The target was a disease resistance protein from Sesamum.

Target sequence: MEGRLVRLPFQDRFPQNLAKIVLIGSHLSEDPMETLQHLRALRILILNDDAFVKDRMICSAEGFIELKHLELRNLQKLEKWTVQDQAMPKLSTLTIVNCGKLVMRPDELQIVRRLQQMNAWQIHEELENSLKTVEAQMRADNVQPLPKIMFEHPSNGR

Starting nanobody binder, numbered sequentially: QVQLQESGGGLVQAGGSLRLSCAASGGTFSSYGMGWFRQAPGKEREFVAASDRRGRMLYYADSVRGRFTISRDNAKNTVYLEMNSLKPEDTAVYYCAATNRRTFNFLSEEAADFWGQGTQVTVSS

Here is the predicted structure of the unmutated complex.
């Protein structure tokens, strides 16, 4: 039933070869990262269209050890995302789109330094300013290669 | 007791595409999580992709992510597997499976209550 307390299974019930999960409008009332971050084969995670409806999300140290691509799209309730040091050590691409209540300070966005690409549009002005601050810090620190940060959708395609 | 019938298998060259369909009859299709498994000769059957009852939670194996897409059409009582960029390693019998587990629609092999007879997919090099 949509909108009810839908919980994800314990991690030992997922197939060992499960590498990509897409949640679309599932309206989970609990933070799905609490379970999903322990899936050792997971490489791609997409949370879209109020996949969960909690105002906070936490990615813990040692979580998501193989995750390479994360997309947070249309999460209307999300206000705070805590990314602990050493979380998502292999993350390469991060996309945040239409998460208009999400606010993060520059010191909470240091994971961006490890990315190849960050895509961020339709976001809160404070989040955008924080990302620009981190971008300036990376230039001052001579980070190489410099992560590519996109503040605009590259096309209006379908 | 739902009955599942796969179609759309066949022979295709590497790099090609196929669309598998699994039509369900008997029971209420919208009550089932649906998934695809495959078995290559001499190997154990393996998970490929799964969808919950509503098409809202989609799951993919590592070997097919980025190339295969599961979807469902509850009005037609059908689940689909779009297979693109096919490789010879994708050669297998593909099975449709369903579960009526009430609290979670993720379809593992152990959770599968119903199975189709399978459809052969052969990818030539």
């Amino acid at each position: 039933m949509e909108g009810r307390l839908v919980r994800l299974p314990f991690q030992d019930r997922f197939p060992q070869n499960l590498a990509k999960i897409v949640l679309i409008g599932s309206h989970l009332s609990e933070d799905p990262m609490e379970t999903l971050q322990h899936l050792r084969a997971l490489r791609i995670l997409i949370l879209n269209d109020d996949a969960f409806v909690k105002d906070r999300m936490i990615c813990s140290a040692e979580g998501f050890i193989e995750l390479k691509h994360l997309e947070l799209r249309n999460l209307q309730k999300l206000e705070k995302w805590t990314v602990q040091d050493q979380a998502m050590p292999k993350l390469s691409t991060l996309t945040i789109v239409n998460c208009g209540k999400l606010v993060m300070r520059p010191d909470e966005l240091q994971i961006v330094r490890r990315l190849q690409q960050m895509n961020a549009w339709q976001i809160h002005e404070e989040l955008e300013n924080s990302l620009k601050t981190v971008e300036a810090q990376m230039r001052a620190d001579n980070v190489q290669p410099l992560p590519k940060i996109m503040f605009e959708h590259p096309s209006n395609g379908r | 007791q739902v009955q599942l019938q796969e179609s759309g298998g066949g022979l295709v060259q590497a790099g090609g595409s196929l669309r598998l369909s699994c039509a369900a009859s008997g029971g209420t299709f919208s009550s089932y999580g649906m998934g695809w498994f495959r078995q290559a000769p001499g190997k154990e059957r393996e998970f490929v992709a799964a969808s919950d009852r509503r098409g809202r939670m989609l799951y993919y194996a590592d070997s097919v992510r980025g190339r295969f897409t599961i979807s469902r059409d509850n009005a037609k009582n059908t689940v689909y597997l779009e297979m693109n960029s096919l490789k010879p390693e994708d050669t297998a019998v593909y099975y449709c499976a369903a579960t009526n587990r009430r609290t979670f629609n993720f379809l593992s092999e152990e959770a599968a209550d119903f199975w189709g007879q399978g459809t052969q997919v052969t990818v030539s090099s």

All structures and binding outcomes below are computed predictions, with no experimental measurements behind them.

## Step 1: Positions 56, 58 and 59

The binder's CDR2 received R56A, L58P and Y59N, and the modelled interface deteriorated sharply. No reliable pose remained. Originally, binder R56 and L58 made backbone hydrogen bonds to target I24 and V22, respectively, while binder Y59 lay against target F14, L18 and I21. Proline cannot donate a backbone hydrogen bond and may have disrupted this strand pairing, although the other mutations also removed packing surface.

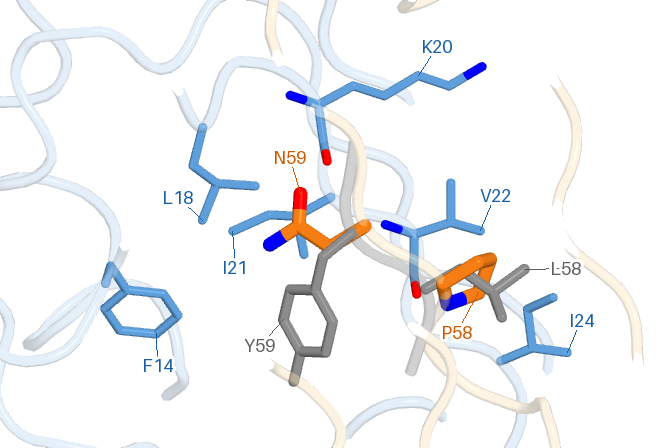
Y59N and L58P are overlaid on the parent's pose near target F14, L18, I21 and V22, with old side chains gray, new ones orange and target residues blue. In every panel, a dashed line is a polar contact in that particular model; the description keeps to bonds found in a majority of the models.

## Step 2: Positions 105, 108 and 112

N105G, S108L and A112M in CDR3 improved the modelled interface and were carried forward. Binder S108 had only grazed target R13, whereas leucine packed against target R13 and P15. Binder G105 made marginal contact and M112 none that persisted, but binder F104 gained target L8 and binder L107 gained target F14. Broader nonpolar contact plausibly explained the combined benefit.

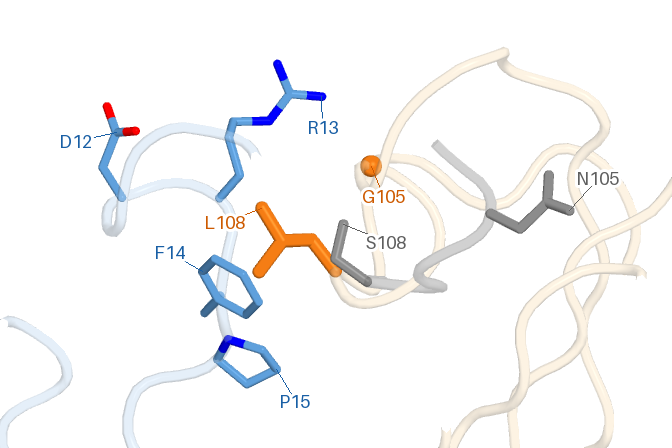
S108L and N105G are shown with target R13, F14 and P15.

## Step 3: Positions 53, 54 and 107

With R53M, R54L and L107Y, the modelled interface deteriorated severely, and the binder could not be placed with confidence. In the parent, binder R54 formed a salt bridge with target E2, and binder L107 covered target F14 and P15. Losing positive charge or crowding that hydrophobic patch could have been responsible.

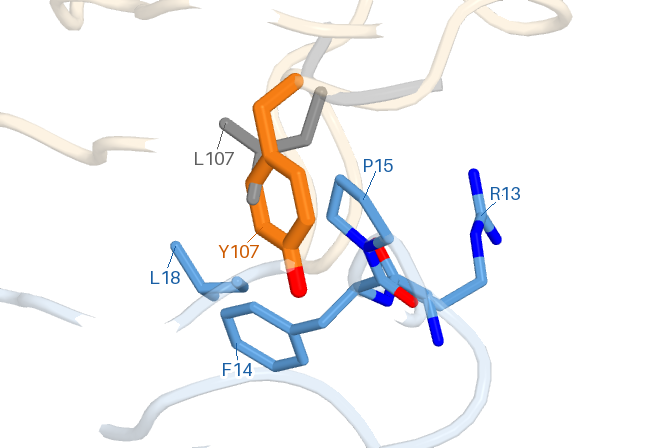
L107Y is overlaid on the parent's pose beside target F14 and P15.

## Step 4: Positions 52 and 56

The CDR2 mutations D52N and R56V improved the modelled interface, giving a new parent. Binder N52 reached target E2, which the aspartate had not steadily touched, perhaps because the like charges repelled. Binder V56 kept the backbone bond and packing with target I24 and added target S26. Valine's preference for extended backbones may have suited this strand edge.

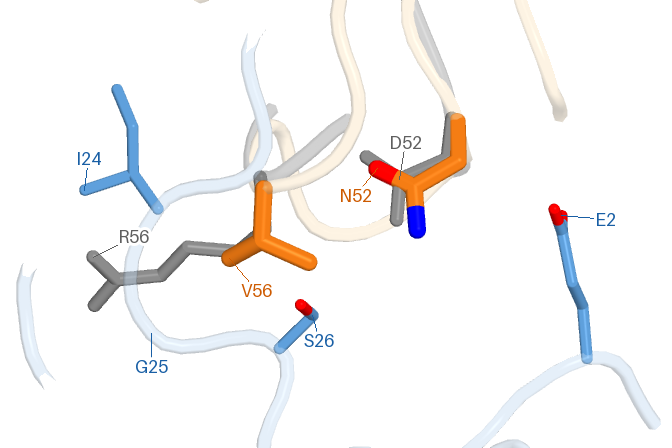
R56V and D52N appear with target E2, I24 and S26.

## Step 5: Positions 57, 104 and 108

M57L, F104Y and L108H together caused a large deterioration of the modelled interface, leaving no dependable pose. Binder M57 had spanned target L8, L23, S26 and L28, a reach that branched leucine might not match. The other mutations put polar groups where the binder had packed around target P9 and P15, so the cause remained unresolved.

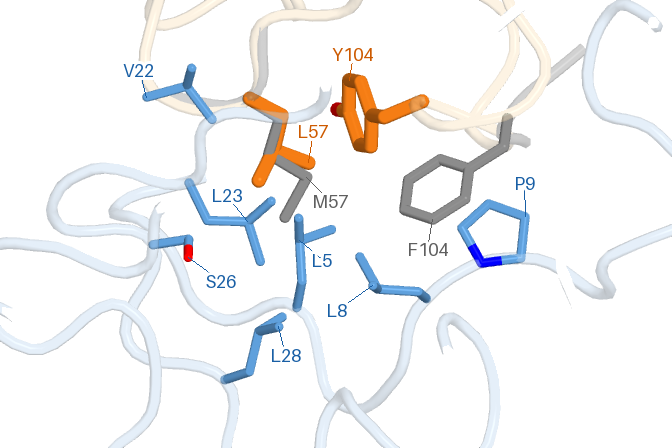
M57L and F104Y are shown among target L8, P9, L23 and L28.

## Step 6: Positions 53, 54 and 108

After R53F, R54N and L108P, the modelled interface deteriorated greatly. No trustworthy pose emerged. Phenylalanine could not reproduce the salt bridge that binder R53 now made with target E2, and proline may have distorted the CDR3 segment resting on target R13, F14 and P15.

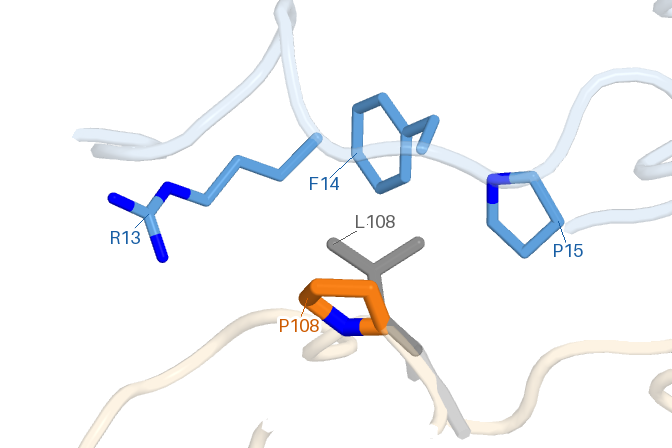
L108P is drawn beside target R13, F14 and P15.

## Step 7: Positions 53 and 58

Pairing R53K with L58E made the modelled interface deteriorate sharply. Despite retaining a positive charge, binder K53 lost contact with target M1 and E2, and binder R102 also left target M1. Binder E58 preserved the backbone bond to target V22, but a carboxylate beside that nonpolar residue was probably unfavorable.

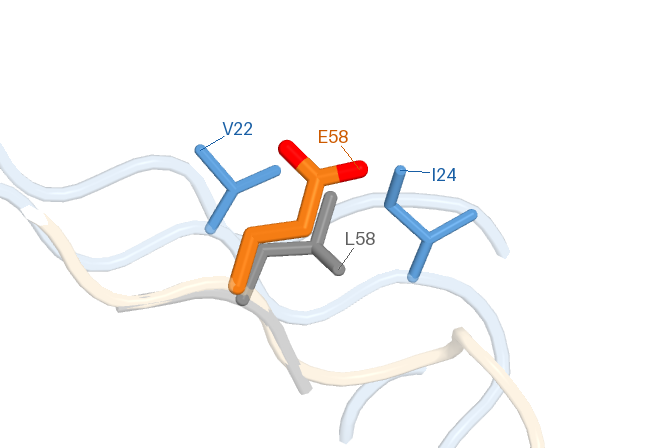
L58E appears alongside target V22 and I24.

## Step 8: Positions 59 and 104

Y59W and F104W were introduced together, and the modelled interface deteriorated substantially. Binder W59 still packed against target L18 and I21, while binder W104 added contact with target L5 and a hydrogen bond to the backbone of target R7. Only the contact between binder R102 and target M1 disappeared, so the contacts did not readily explain the result.

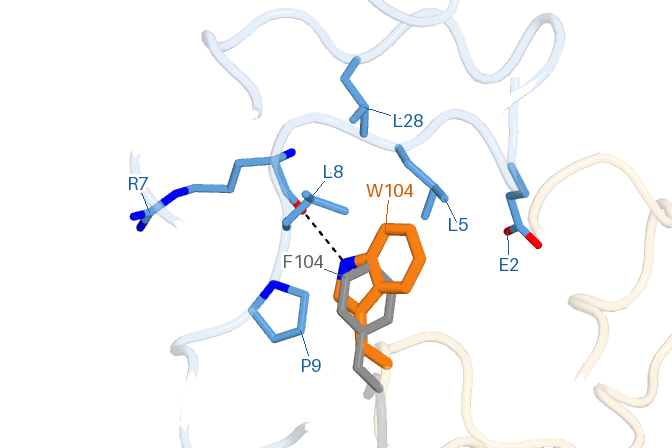
F104W is shown with target L5, R7, L8 and P9.

## Step 9: Smaller residues at 59 and 104

With Y59N and F104V, the modelled interface deteriorated steeply, and the binder's placement became uncertain. The parent's aromatic rings had covered target L18 and I21, and target L8 and P9, respectively. The shorter replacements probably could not reach these nonpolar surfaces as well.

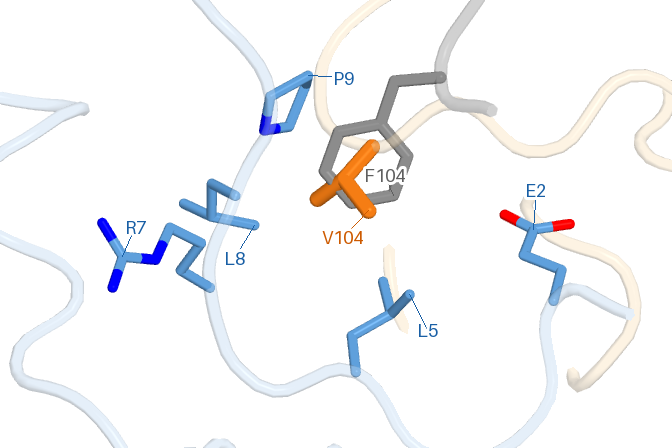
F104V is superimposed on the parent's pose near target L8 and P9.

## Step 10: Positions 53, 57 and 102

The combination R53S, M57I and R102W led the modelled interface to deteriorate. Binder S53 lost the salt bridge to target E2, and binder W102 no longer held target M1. Binder I57 retained target L23 and S26 but lost target L8 and L28, suggesting that methionine's length and flexibility suited this site.

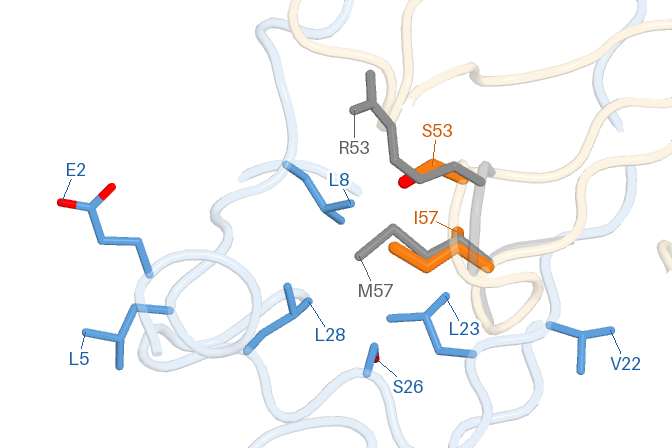
M57I and R53S are drawn with target E2, L8, L23 and L28.

## Step 11: Positions 53 and 107

R53K and L107K produced a severe deterioration of the modelled interface, with no credible pose. Lysine at binder position 53 had already failed to hold target E2 in step 7. At position 107, it introduced charge where leucine had covered target F14 and P15, a likely additional cost.

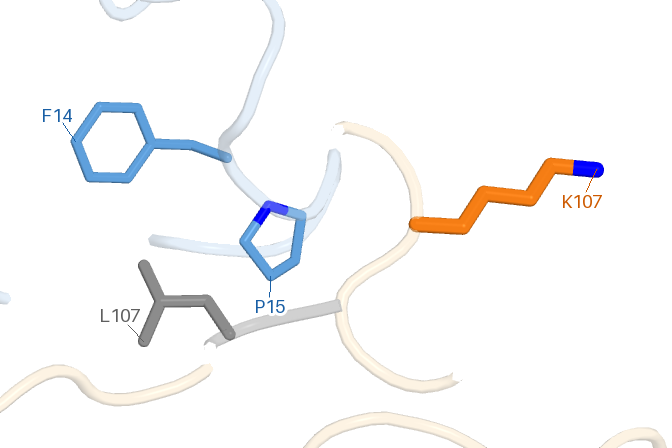
L107K is laid onto the parent's pose beside target F14 and P15.

## Step 12: Positions 31, 101 and 104

When S31R in CDR1 was combined with R101D and F104R in CDR3, the modelled interface improved, and this variant became the parent. Binder residue 104 shifted from target L8 and P9 to target F10, while binder R31 and D101 made no lasting contact. CDR2 gained packing against target V6 and G25, although the salt bridge from binder R53 to target E2 was lost. The repacking may have helped, but no mutation could be credited alone.

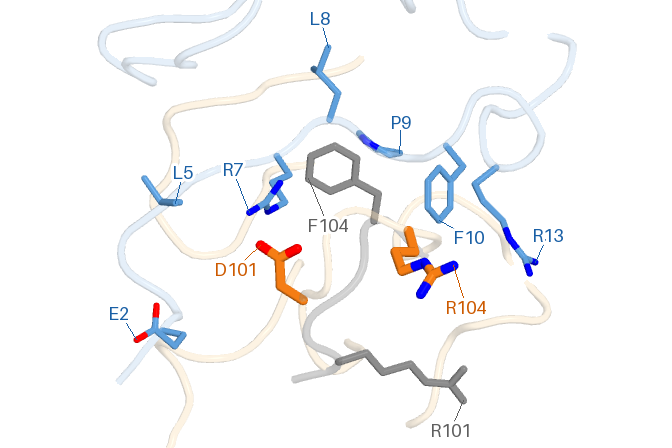
F104R and R101D appear with target L8, P9, F10 and R13.

## Step 13: Positions 103 and 111

Adding T103S and A111D to CDR3 improved the modelled interface, and both were retained. Binder residue 103 only brushed target F10 before and after. Binder D111 formed a salt bridge with target R13 where alanine had made no stable contact, making charge pairing the likelier explanation.

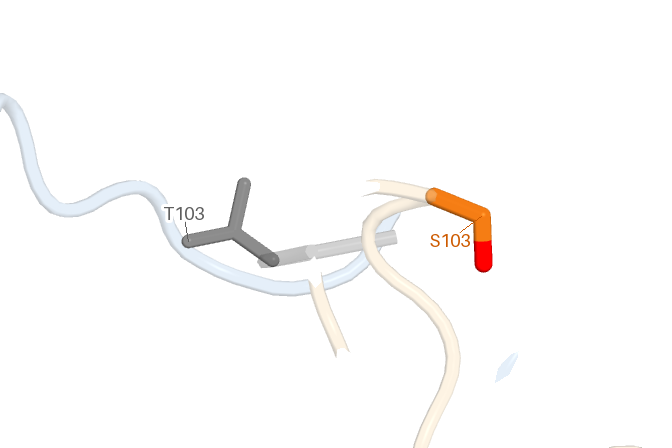
T103S is shown with the old binder laid onto the new pose and no target residue near enough to draw.

## Step 14: Positions 56 and 104

Under V56T and R104Y, the modelled interface deteriorated. Binder T56 kept its backbone bond to target I24 but stopped packing against it. Binder R104 had come to rest on target R7 and F10, hydrogen bonding to the backbone of target L8; tyrosine instead engaged target P9 and R13. Binder M57 also lost target V6 and R7. The new contacts apparently did not compensate.

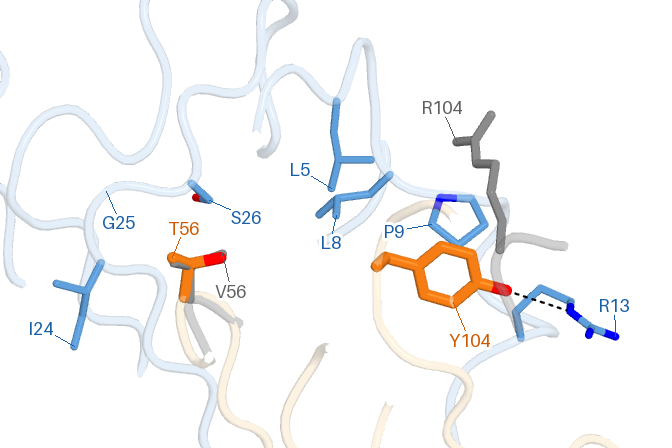
V56T and R104Y are shown with target P9, R13, I24 and S26.

## Step 15: Positions 58 and 59

Following L58P and Y59L, the modelled interface deteriorated drastically, and no convincing pose was found. As in step 1, proline may have broken the backbone pairing with target V22. Loss of the binder's aromatic ring over target F14, L18 and I21 was an equally possible cause.

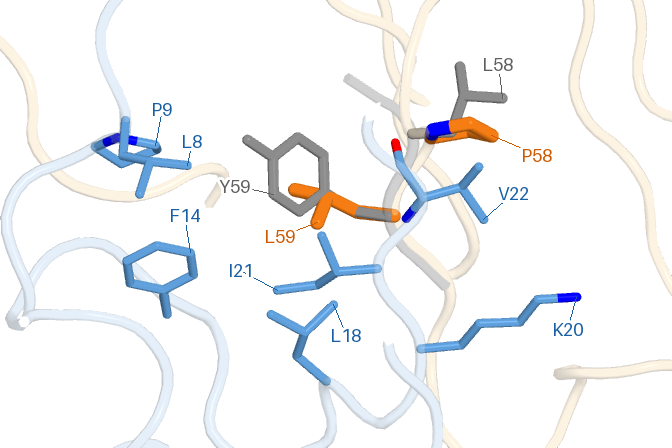
Y59L and L58P are overlaid on the parent's pose near target F14, L18, I21 and V22.

## Step 16: Positions 33, 56 and 107

G33N, V56T and L107G made the modelled interface deteriorate. Binder residue 33, in CDR1, remained without steady contact, and binder T56 added a hydrogen bond to the backbone of target G3. However, binder G107 lost target F14 and scarcely reached target P15, while binder M57 exchanged target V6, R7 and L28 for target L5 and F14. Removing the leucine's hydrophobic cover was a plausible cause.

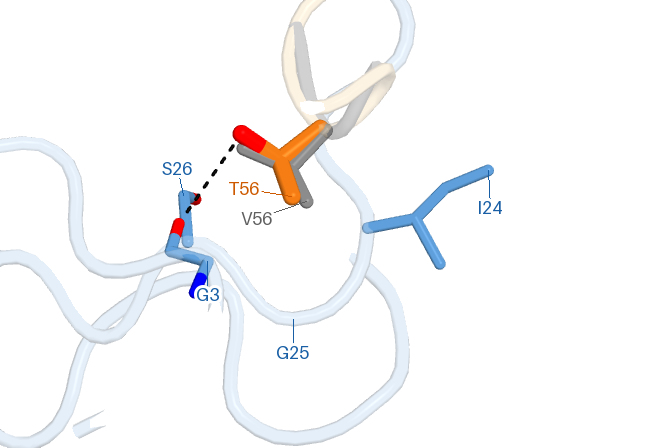
V56T is drawn with target G3, I24, G25 and S26.

## Resulting design and target preferences

The best design came from step 13, with a modelled interface greatly improved over the start. It carried S31R, D52N, R56V, R101D, T103S, F104R, N105G, S108L, A111D and A112M.

Final sequence: QVQLQESGGGLVQAGGSLRLSCAASGGTFSRYGMGWFRQAPGKEREFVAASNRRGVMLYYADSVRGRFTISRDNAKNTVYLEMNSLKPEDTAVYYCAATNDRSRGFLLEEDMDFWGQGTQVTVSS

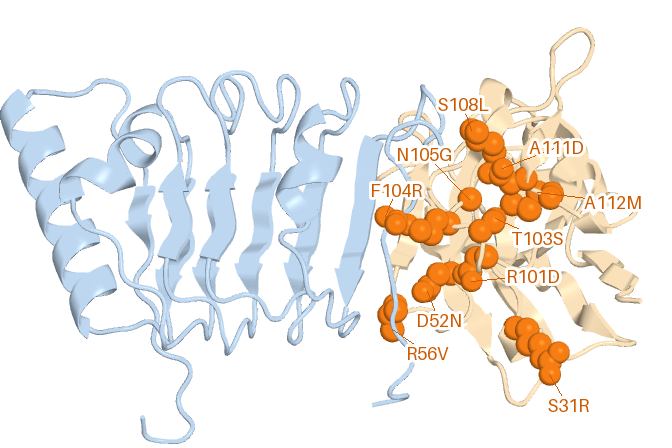
The whole final complex is shown with the target pale blue, the binder pale orange and side chains that differ from the start as orange spheres.

The predictions favored a binder that paired its backbone with the target strand from A19 to I24, through binder V56, L58 and Y60. The unchanged framework also contributed: binder F47 packed against target P15, N17 and L18, and binder D62 formed a salt bridge with target R43.

Around this pairing, the favored binder side chains were nonpolar at 56 and 58, a flexible methionine at 57, tyrosine at 59, and leucines at 107 and 108 over target R13 to P15. Charge was accommodated at specific sites, with binder R104 against target F10 and binder D111 opposite target R13. Every variant replacing binder R53 fared worse, although its salt bridge proved dispensable.

The predictions argued against binder proline at 58 or 108, charge at 58 or 107, threonine at 56, branched residues at 57, and replacing Y59 or L107. Because mutations were always tested in groups, these individual preferences remain inferences.